# Mutating a minibinder against SdpR

SdpR is a bacterial transcriptional repressor. The site approached here consists of a helix, the loop and start of the helix that follow it, and the edge of a nearby strand. It mixes exposed nonpolar side chains with several arginines.

Target sequence: MGDVFKALADPTRRAILDELTDRDGQTLFEICGRLIARHGLGSSRQAISQHLEVLAQAGLVETRRDGRYKFHYINTEPLEPIVERWLRTPDWNTPEKDTGGSGDQNEEGATT

Starting binder, 63 residues: DFKKRFKKLLKRMKKANKGFSKKAIDEFERLFNELLEEDDDEEELEEALNAFEDIYDEFAEAN

Modelled complex:
Amino acid sequence: MGDVFKALADPTRRAILDELTDRDGQTLFEICGRLIARHGLGSSRQAISQHLEVLAQAGLVETRRDGRYKFHYINTEPLEPIVERWLRTPDWNTPEKDTGGSGDQNEEGATT
Amino acid sequence: DFKKRFKKLLKRMKKANKGFSKKAIDEFERLFNELLEEDDDEEELEEALNAFEDIYDEFAEAN
Repeated sequence: MGDVFKALADPTRRAILDELTDRDGQTLFEICGRLIARHGLGSSRQAISQHLEVLAQAGLVETRRDGRYKFHYINTEPLEPIVERWLRTPDWNTPEKDTGGSGDQNEEGATT
Repeated sequence: DFKKRFKKLLKRMKKANKGFSKKAIDEFERLFNELLEEDDDEEELEEALNAFEDIYDEFAEAN
């Protein structure tokens, strides 16, 4: 797969991921239009299509066809190693989350 | 057909100034004109117009 760090280095690609985080499952033209309306980014259709391909190769965007429409979805799994590597709380600063004092866990064990 | 729909949409965007900057409106027009240069893409034109109309409805409602 493509390089996640290379994929994230472009501000337009980060804006695309922001829009897909806000509303998942968008067509190319929905993404283009929301970039214009919310981010002031008037990249061409061809440039956005190329950005989406780079994101897809990095595993950050998944595409699905429904009829003639192609929908793009954010996939944050390739970001998990970055979180673990540099956003993991240090052991000396983090209370144990699994103690009986905390009823909620921040792991994905809570479905829904 | 598509040209009329798009001109109507641009007119509505200009009236709803709070939701759409002049730069944004110019960028929408530029994007649509690029699609018009590819005349065999009626399906893409329809997709684009549907997307832009939905975006207008979303952002006009937020205003």

The binder's second and third helices lie across target Phe29, Gly33, Ile36 and Ala37, with target Arg34, Arg38, Arg45 and Arg68 around them. Every structure and binding outcome described here is computed, not measured. All mutations are in the binder, and each mutant is built on the best design so far and compared with it.

## Along the target helix

Binder Glu43 lies against target Arg68, and binder Ile55 against target Glu30, Gly33 and Arg34. Are Glu43→Leu and Ile55→Arg tolerated without loss of predicted affinity?

No, much of it is lost, and the binder has no reliable placement. An arginine at position 55 may be repelled by target Arg34, though the two mutations cannot be judged separately.

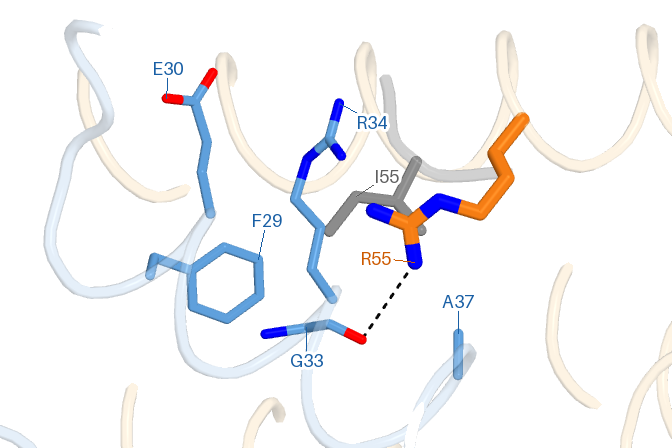
Ile55→Arg near target Glu30, Gly33 and Arg34, with the old side chain gray, the new one orange and target residues blue. Here and below, any dashes link polar atoms that lie close in one sampled model; the text goes by what most predictions agree on, which may be fewer bonds.

Binder Leu31 touches target Arg45, binder Ala48 and Ala51 touch target Phe29 (the latter also Glu30), and binder Glu58 forms a salt bridge with target Arg34. What happens to binding with Leu31→Trp, Ala48→Val, Ala51→Asp and Glu58→Asn?

Predicted binding deteriorates sharply, and no convincing complex emerges. Crowding around target Phe29, an acid beside Glu30 and the missing salt bridge could all contribute.

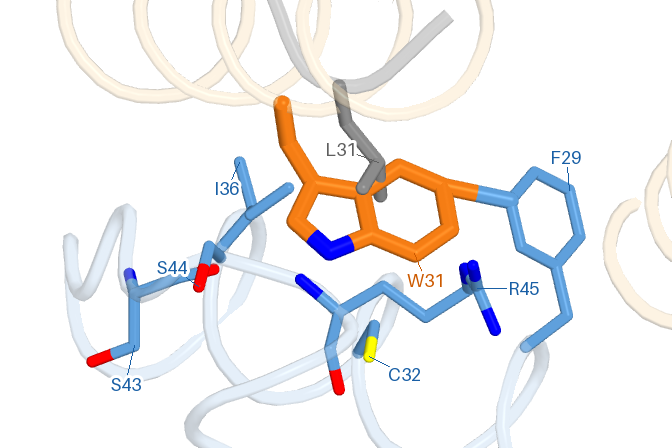
Leu31→Trp among target Phe29, Cys32, Ile36 and Arg45.

Should Leu31→Tyr and Ile55→Asp be avoided, given that they replace the leucine on target Arg45 and the isoleucine over target Glu30, Gly33 and Arg34?

Yes, computed binding drops, and the binder sits differently. Its Tyr31 touches target Leu28, Phe29 and Arg45 and hydrogen-bonds to the Phe29 backbone, while its Asp55 pairs with target Arg34 and Arg38. These new interactions apparently do not make up for the original fit.

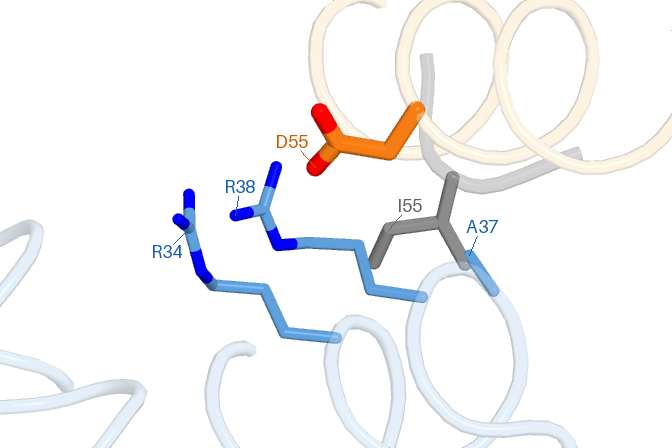
Ile55→Asp with target Arg34, Ala37 and Arg38, the old binder laid onto the new pose.

Binder Ala48 and Ala51 rest on target Phe29, the latter also on Glu30. Do Ala48→Asp and Ala51→Gln make a better binder?

No, a worse one is predicted. Both new residues keep those contacts, and Gln51 adds a hydrogen bond to target Thr27. However, among other shifts, binder Glu44 and Glu47 leave target Phe29, and Glu44 loses its salt bridge to target Arg45. Larger, polar side chains probably fit poorly against the ring.

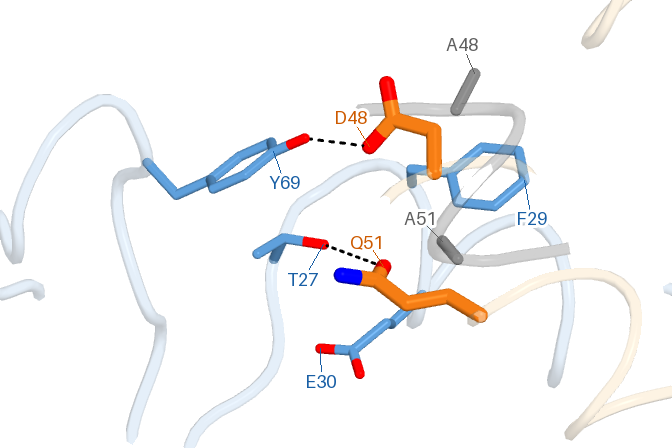
Ala51→Gln and Ala48→Asp beside target Thr27, Phe29 and Glu30.

Binder Ala51 meets target Phe29 and Glu30, while binder Phe59 covers target Ala37 and Arg38. Can Ala51→Arg and Phe59→Val be made without losing modelled affinity?

No, the loss is large, and the binder's position becomes uncertain. Arginine may be too long for the alanine's space, and valine may cover less of the target helix.

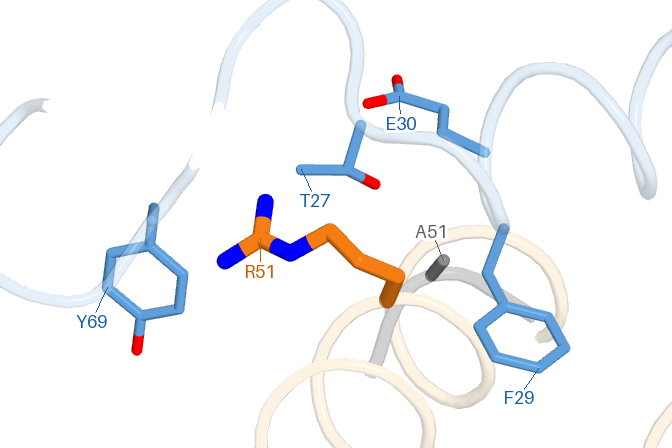
Ala51→Arg near target Phe29, Glu30 and Tyr69.

## The target loop and its surroundings

Four binder glutamates meet the target: Glu27 at Ile36 and Gly42, Glu43 at Arg68, Glu47 at Phe29 and Tyr69, and Glu58 at Arg34. How does binding respond to Glu27→Leu, Glu43→Trp, Glu47→Met and Glu58→Tyr?

It is expected to deteriorate greatly, with no dependable docking. Removing four acids may spoil the charge match with this arginine-rich site, but no single mutation can be blamed.

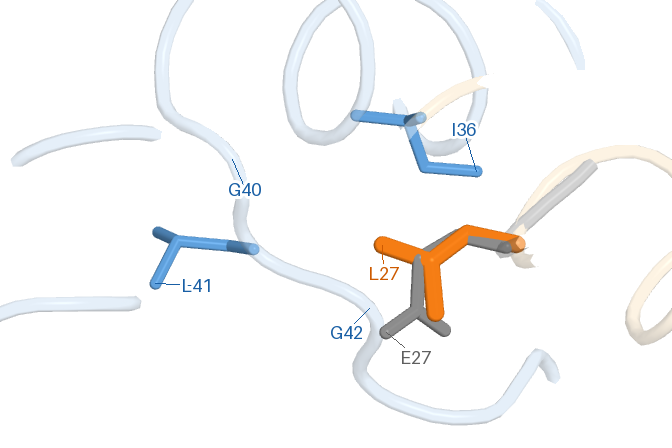
Glu27→Leu beside target Ile36, Gly40 and Gly42.

Binder Glu27 touches target Ile36 and Gly42, and binder Leu35 touches target Phe29 and Arg45. Should the pair Glu27→Tyr and Leu35→Gln be avoided?

Yes, predicted binding drops. Tyr27 additionally reaches target Cys32 and Ser43, hydrogen-bonding to the serine's backbone, and Gln35 stays on target Phe29 while hydrogen-bonding to Arg45. Losses elsewhere may outweigh this: binder Phe28 leaves target Ala37, and binder Glu44 leaves target Phe29 and Arg45.

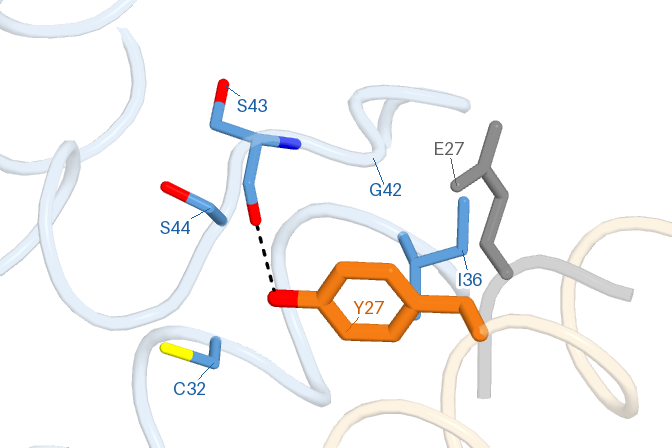
Glu27→Tyr with target Cys32, Ile36, Gly42 and Ser43.

Binder Leu31 touches only Arg45 of the target, and binder Leu36 makes no lasting contact. Do Leu31→Phe and Leu36→Ile make a better binder?

Yes, the prediction says they do, and this mutant becomes the best design so far. Phe31 reaches target Phe29, Cys32, Ile36, Ser44 and Arg45, while the binder's Ile36 stays out of the interface. The ring plausibly fills space that leucine left empty, although it is not tested alone.

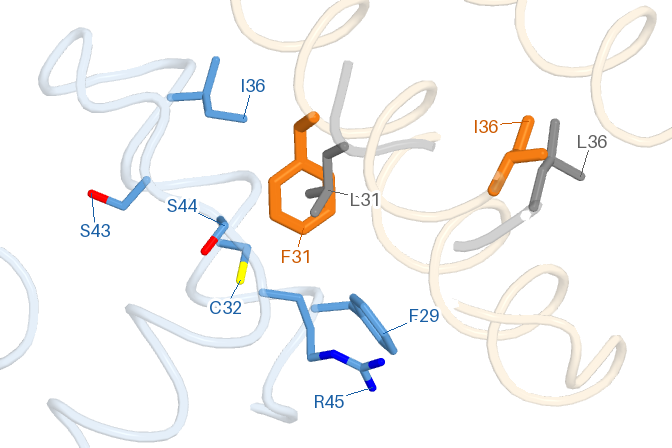
Leu31→Phe and Leu36→Ile, with target Phe29, Cys32, Ile36 and Arg45.

Binder Ala24 touches target Ile36, and binder Asp39, in a loop, pairs with target Arg45. Are Ala24→Ser and Asp39→Gly tolerated?

Yes, computed affinity is about unchanged, though neither is carried forward. Ser24 adds a hydrogen bond to the target Ile36 backbone, and binder Glu43 gains a salt bridge to target Arg68. These may offset the salt bridge that Gly39 gives up.

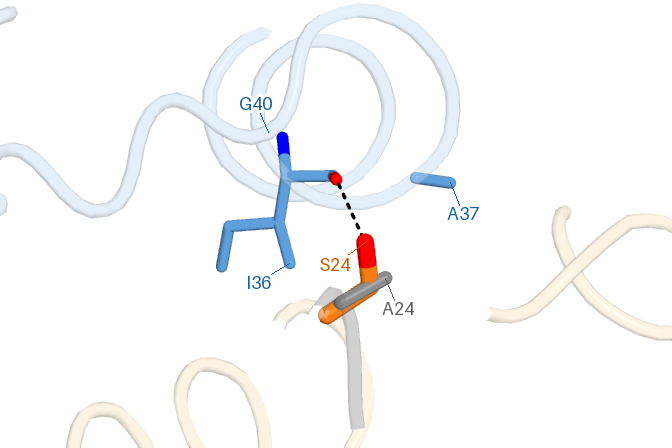
Ala24→Ser near target Ile36, Ala37 and Gly40.

Binder Glu27 lies on target Ile36 and Gly42, and binder Glu44 pairs with target Arg45. What happens when the binder carries Glu27→Leu and Glu44→Ile?

Binding is predicted to improve, and both mutations are kept. Leu27 covers target Ile36, Gly40 and Gly42, and Ile44 settles on target Phe29. Both put hydrocarbon against uncharged surface, which together seems worth more than the lost salt bridge.

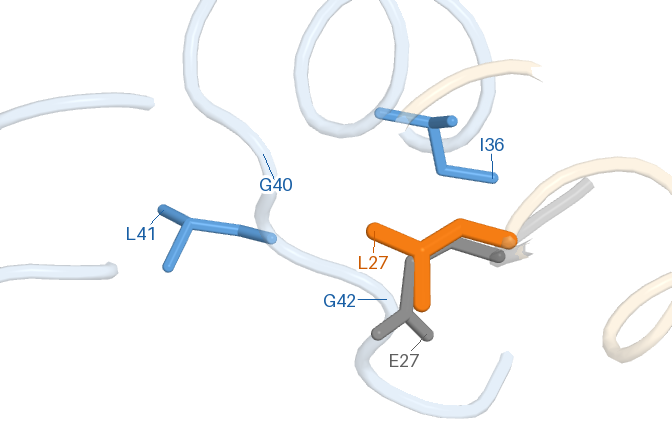
Glu27→Leu with target Ile36, Gly40, Leu41 and Gly42.

Binder Ala24 rests on target Ile36, whereas binder Ala60 has no regular partner on the target. Should Ala24→Ser with Ala60→Val be avoided?

Not necessarily; the pair is modelled as neutral and is not retained. Ser24 again hydrogen-bonds to the target Ile36 backbone, and Val60 stays clear. The bond may only repay the cost of stripping water from its partners.

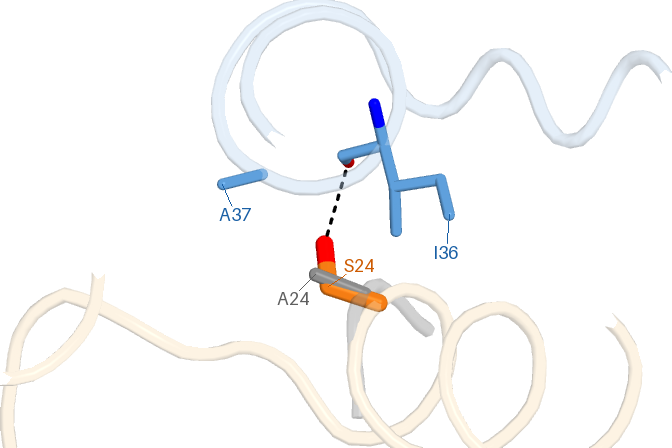
Ala24→Ser beside target Ile36 and Ala37.

## The central face and its charged rim

Binder Ala16 lies in a loop outside the interface, and binder Ile55 spans target Glu30, Gly33 and Arg34. Do Ala16→Glu and Ile55→Val improve the binder?

No, it is predicted to be worse. Val55 keeps target Gly33 and Arg34 but loses Glu30, and Glu16 makes no lasting contact. Reduced packing or an effect on the binder's own loop could be responsible; the contacts do not settle which.

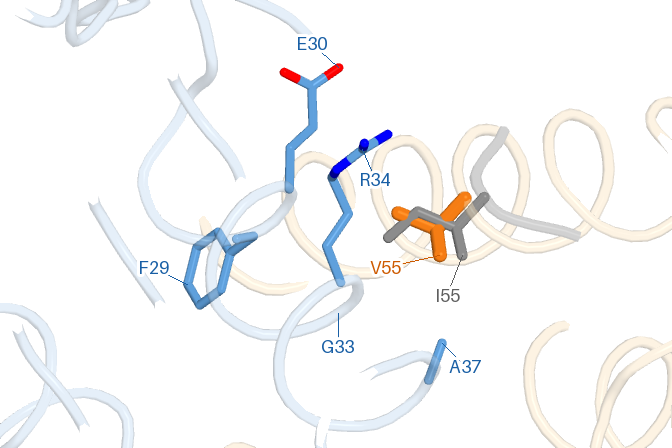
Ile55→Val over target Glu30, Gly33 and Arg34.

Binder Glu38 pairs with target Arg45 and hydrogen-bonds to Gln46, and binder Ala48 sits on target Phe29. Does predicted affinity survive Glu38→Trp and Ala48→Tyr?

No, it falls steeply, leaving no trustworthy arrangement to inspect. Tryptophan cannot supply the salt bridge, and tyrosine probably crowds target Phe29.

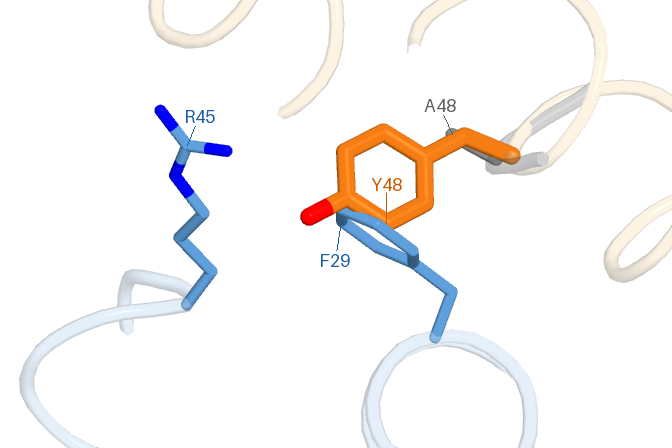
Ala48→Tyr with target Phe29 and Arg45, the mutant laid onto the earlier design's pose.

Binder Gly19 is outside the interface, Ala24 touches target Ile36, Asp54 lies near the similarly charged target Glu30, and Ile55 spans target Glu30, Gly33 and Arg34. What happens with Gly19→Val, Ala24→Ser, Asp54→Ala and Ile55→Val?

Computed binding improves, and all four enter the best design so far. Val19 stays off the target, Ser24 hydrogen-bonds to the target Ile36 backbone, Ala54 just grazes target Glu30, and Val55 touches only target Gly33. Relief of repulsion between the two acids is a plausible cause, since earlier mutants containing Ser24 or Val55 show no gain, but no mutant isolates it.

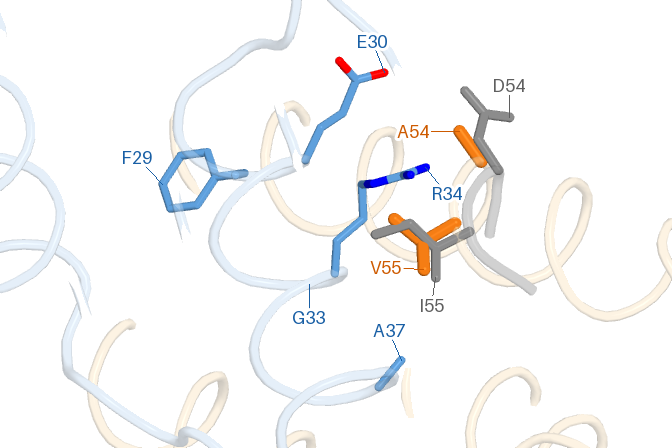
Ile55→Val and Asp54→Ala near target Glu30, Gly33 and Arg34.

Binder Phe28 covers target Gly33, Ile36 and Ala37, and binder Phe31 meets target Phe29, Cys32, Ile36, Ser44 and Arg45. Binder Leu35 touches target Phe29 and Arg45, and binder Phe52 touches target Gly33. Should the combination Phe28→Arg, Phe31→Ala, Leu35→Ala and Phe52→Met be avoided?

Yes, predicted binding drops severely, and no well-defined complex forms. Together the mutations probably hollow out the nonpolar center and put a charge into it.

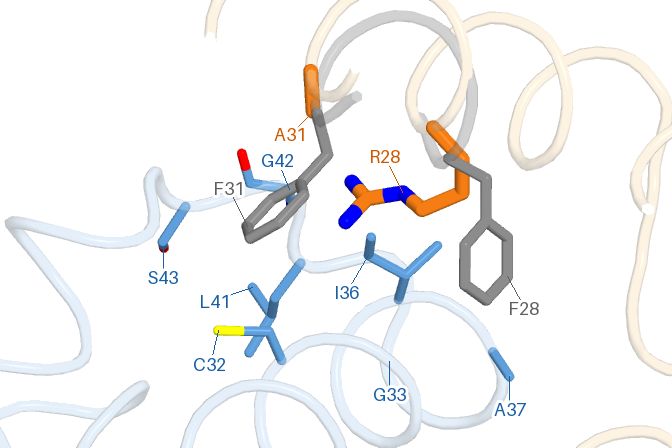
Phe31→Ala and Phe28→Arg with target Cys32, Gly33, Ile36 and Ala37, the mutant laid onto the earlier design's pose.

Binder Tyr56 makes no persistent contact, while binder Phe59 lies on target Arg34, Ala37 and Arg38. Do Tyr56→Met and Phe59→Leu make a better binder?

No, it is predicted to be much the same, and neither is kept. Met56 stays clear, Leu59 touches only target Arg38, and binder Val55 shifts from target Gly33 to Glu30 and Arg34. Binder Glu58 is no longer close to target Asp22, which may compensate for the smaller side chain at 59.

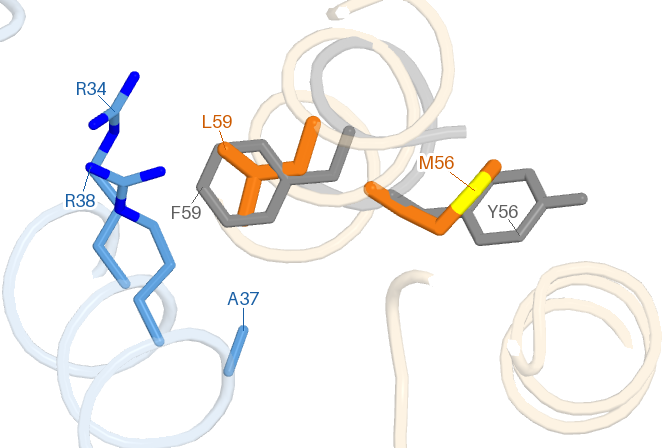
Phe59→Leu and Tyr56→Met, with target Arg34, Ala37 and Arg38.

## The whole interface

The best design overall carries Gly19→Val, Ala24→Ser, Glu27→Leu, Leu31→Phe, Leu36→Ile, Glu44→Ile, Asp54→Ala and Ile55→Val. It is predicted to bind far better than the start, with a confidently modelled interface.

Its sequence: DFKKRFKKLLKRMKKANKVFSKKSIDLFERFFNELIEEDDDEEILEEALNAFEAVYDEFAEAN

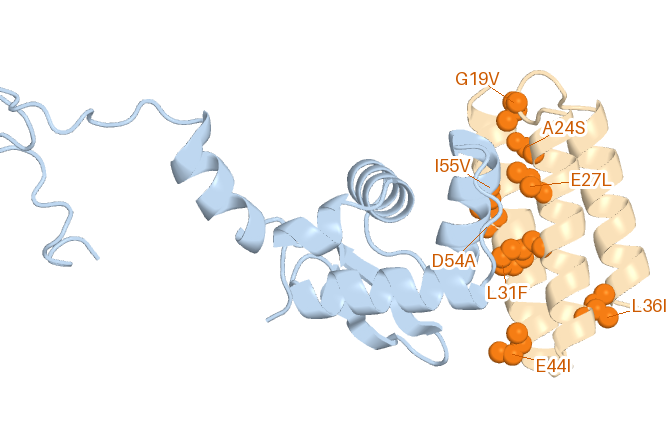
The final complex, with the target pale blue, the binder pale orange and side chains that differ from the start as orange spheres.

The predictions favor a nonpolar binder face over target Phe29, Gly33 and Ile36: phenylalanines at 28, 31 and 52, leucines at 27 and 35, and isoleucine at 44. They favor alanines at binder positions 48 and 51, against target Phe29, an uncharged residue at 54 and a branched nonpolar one at 55. Binder position 59 appears to accept phenylalanine or leucine. Around the rim, the favored design keeps acids facing arginines: binder Glu38 with target Arg45, Glu43 with target Arg68, and Glu58 with target Arg23 and Arg34.

Because every mutant combines mutations, these preferences are inferences. The predictions disfavor designs with bulk or charge at 48 and 51, either charge at 55, a stripped aromatic center, or many acids removed at once. They also give little reason to add a hydrogen bond at the expense of existing packing.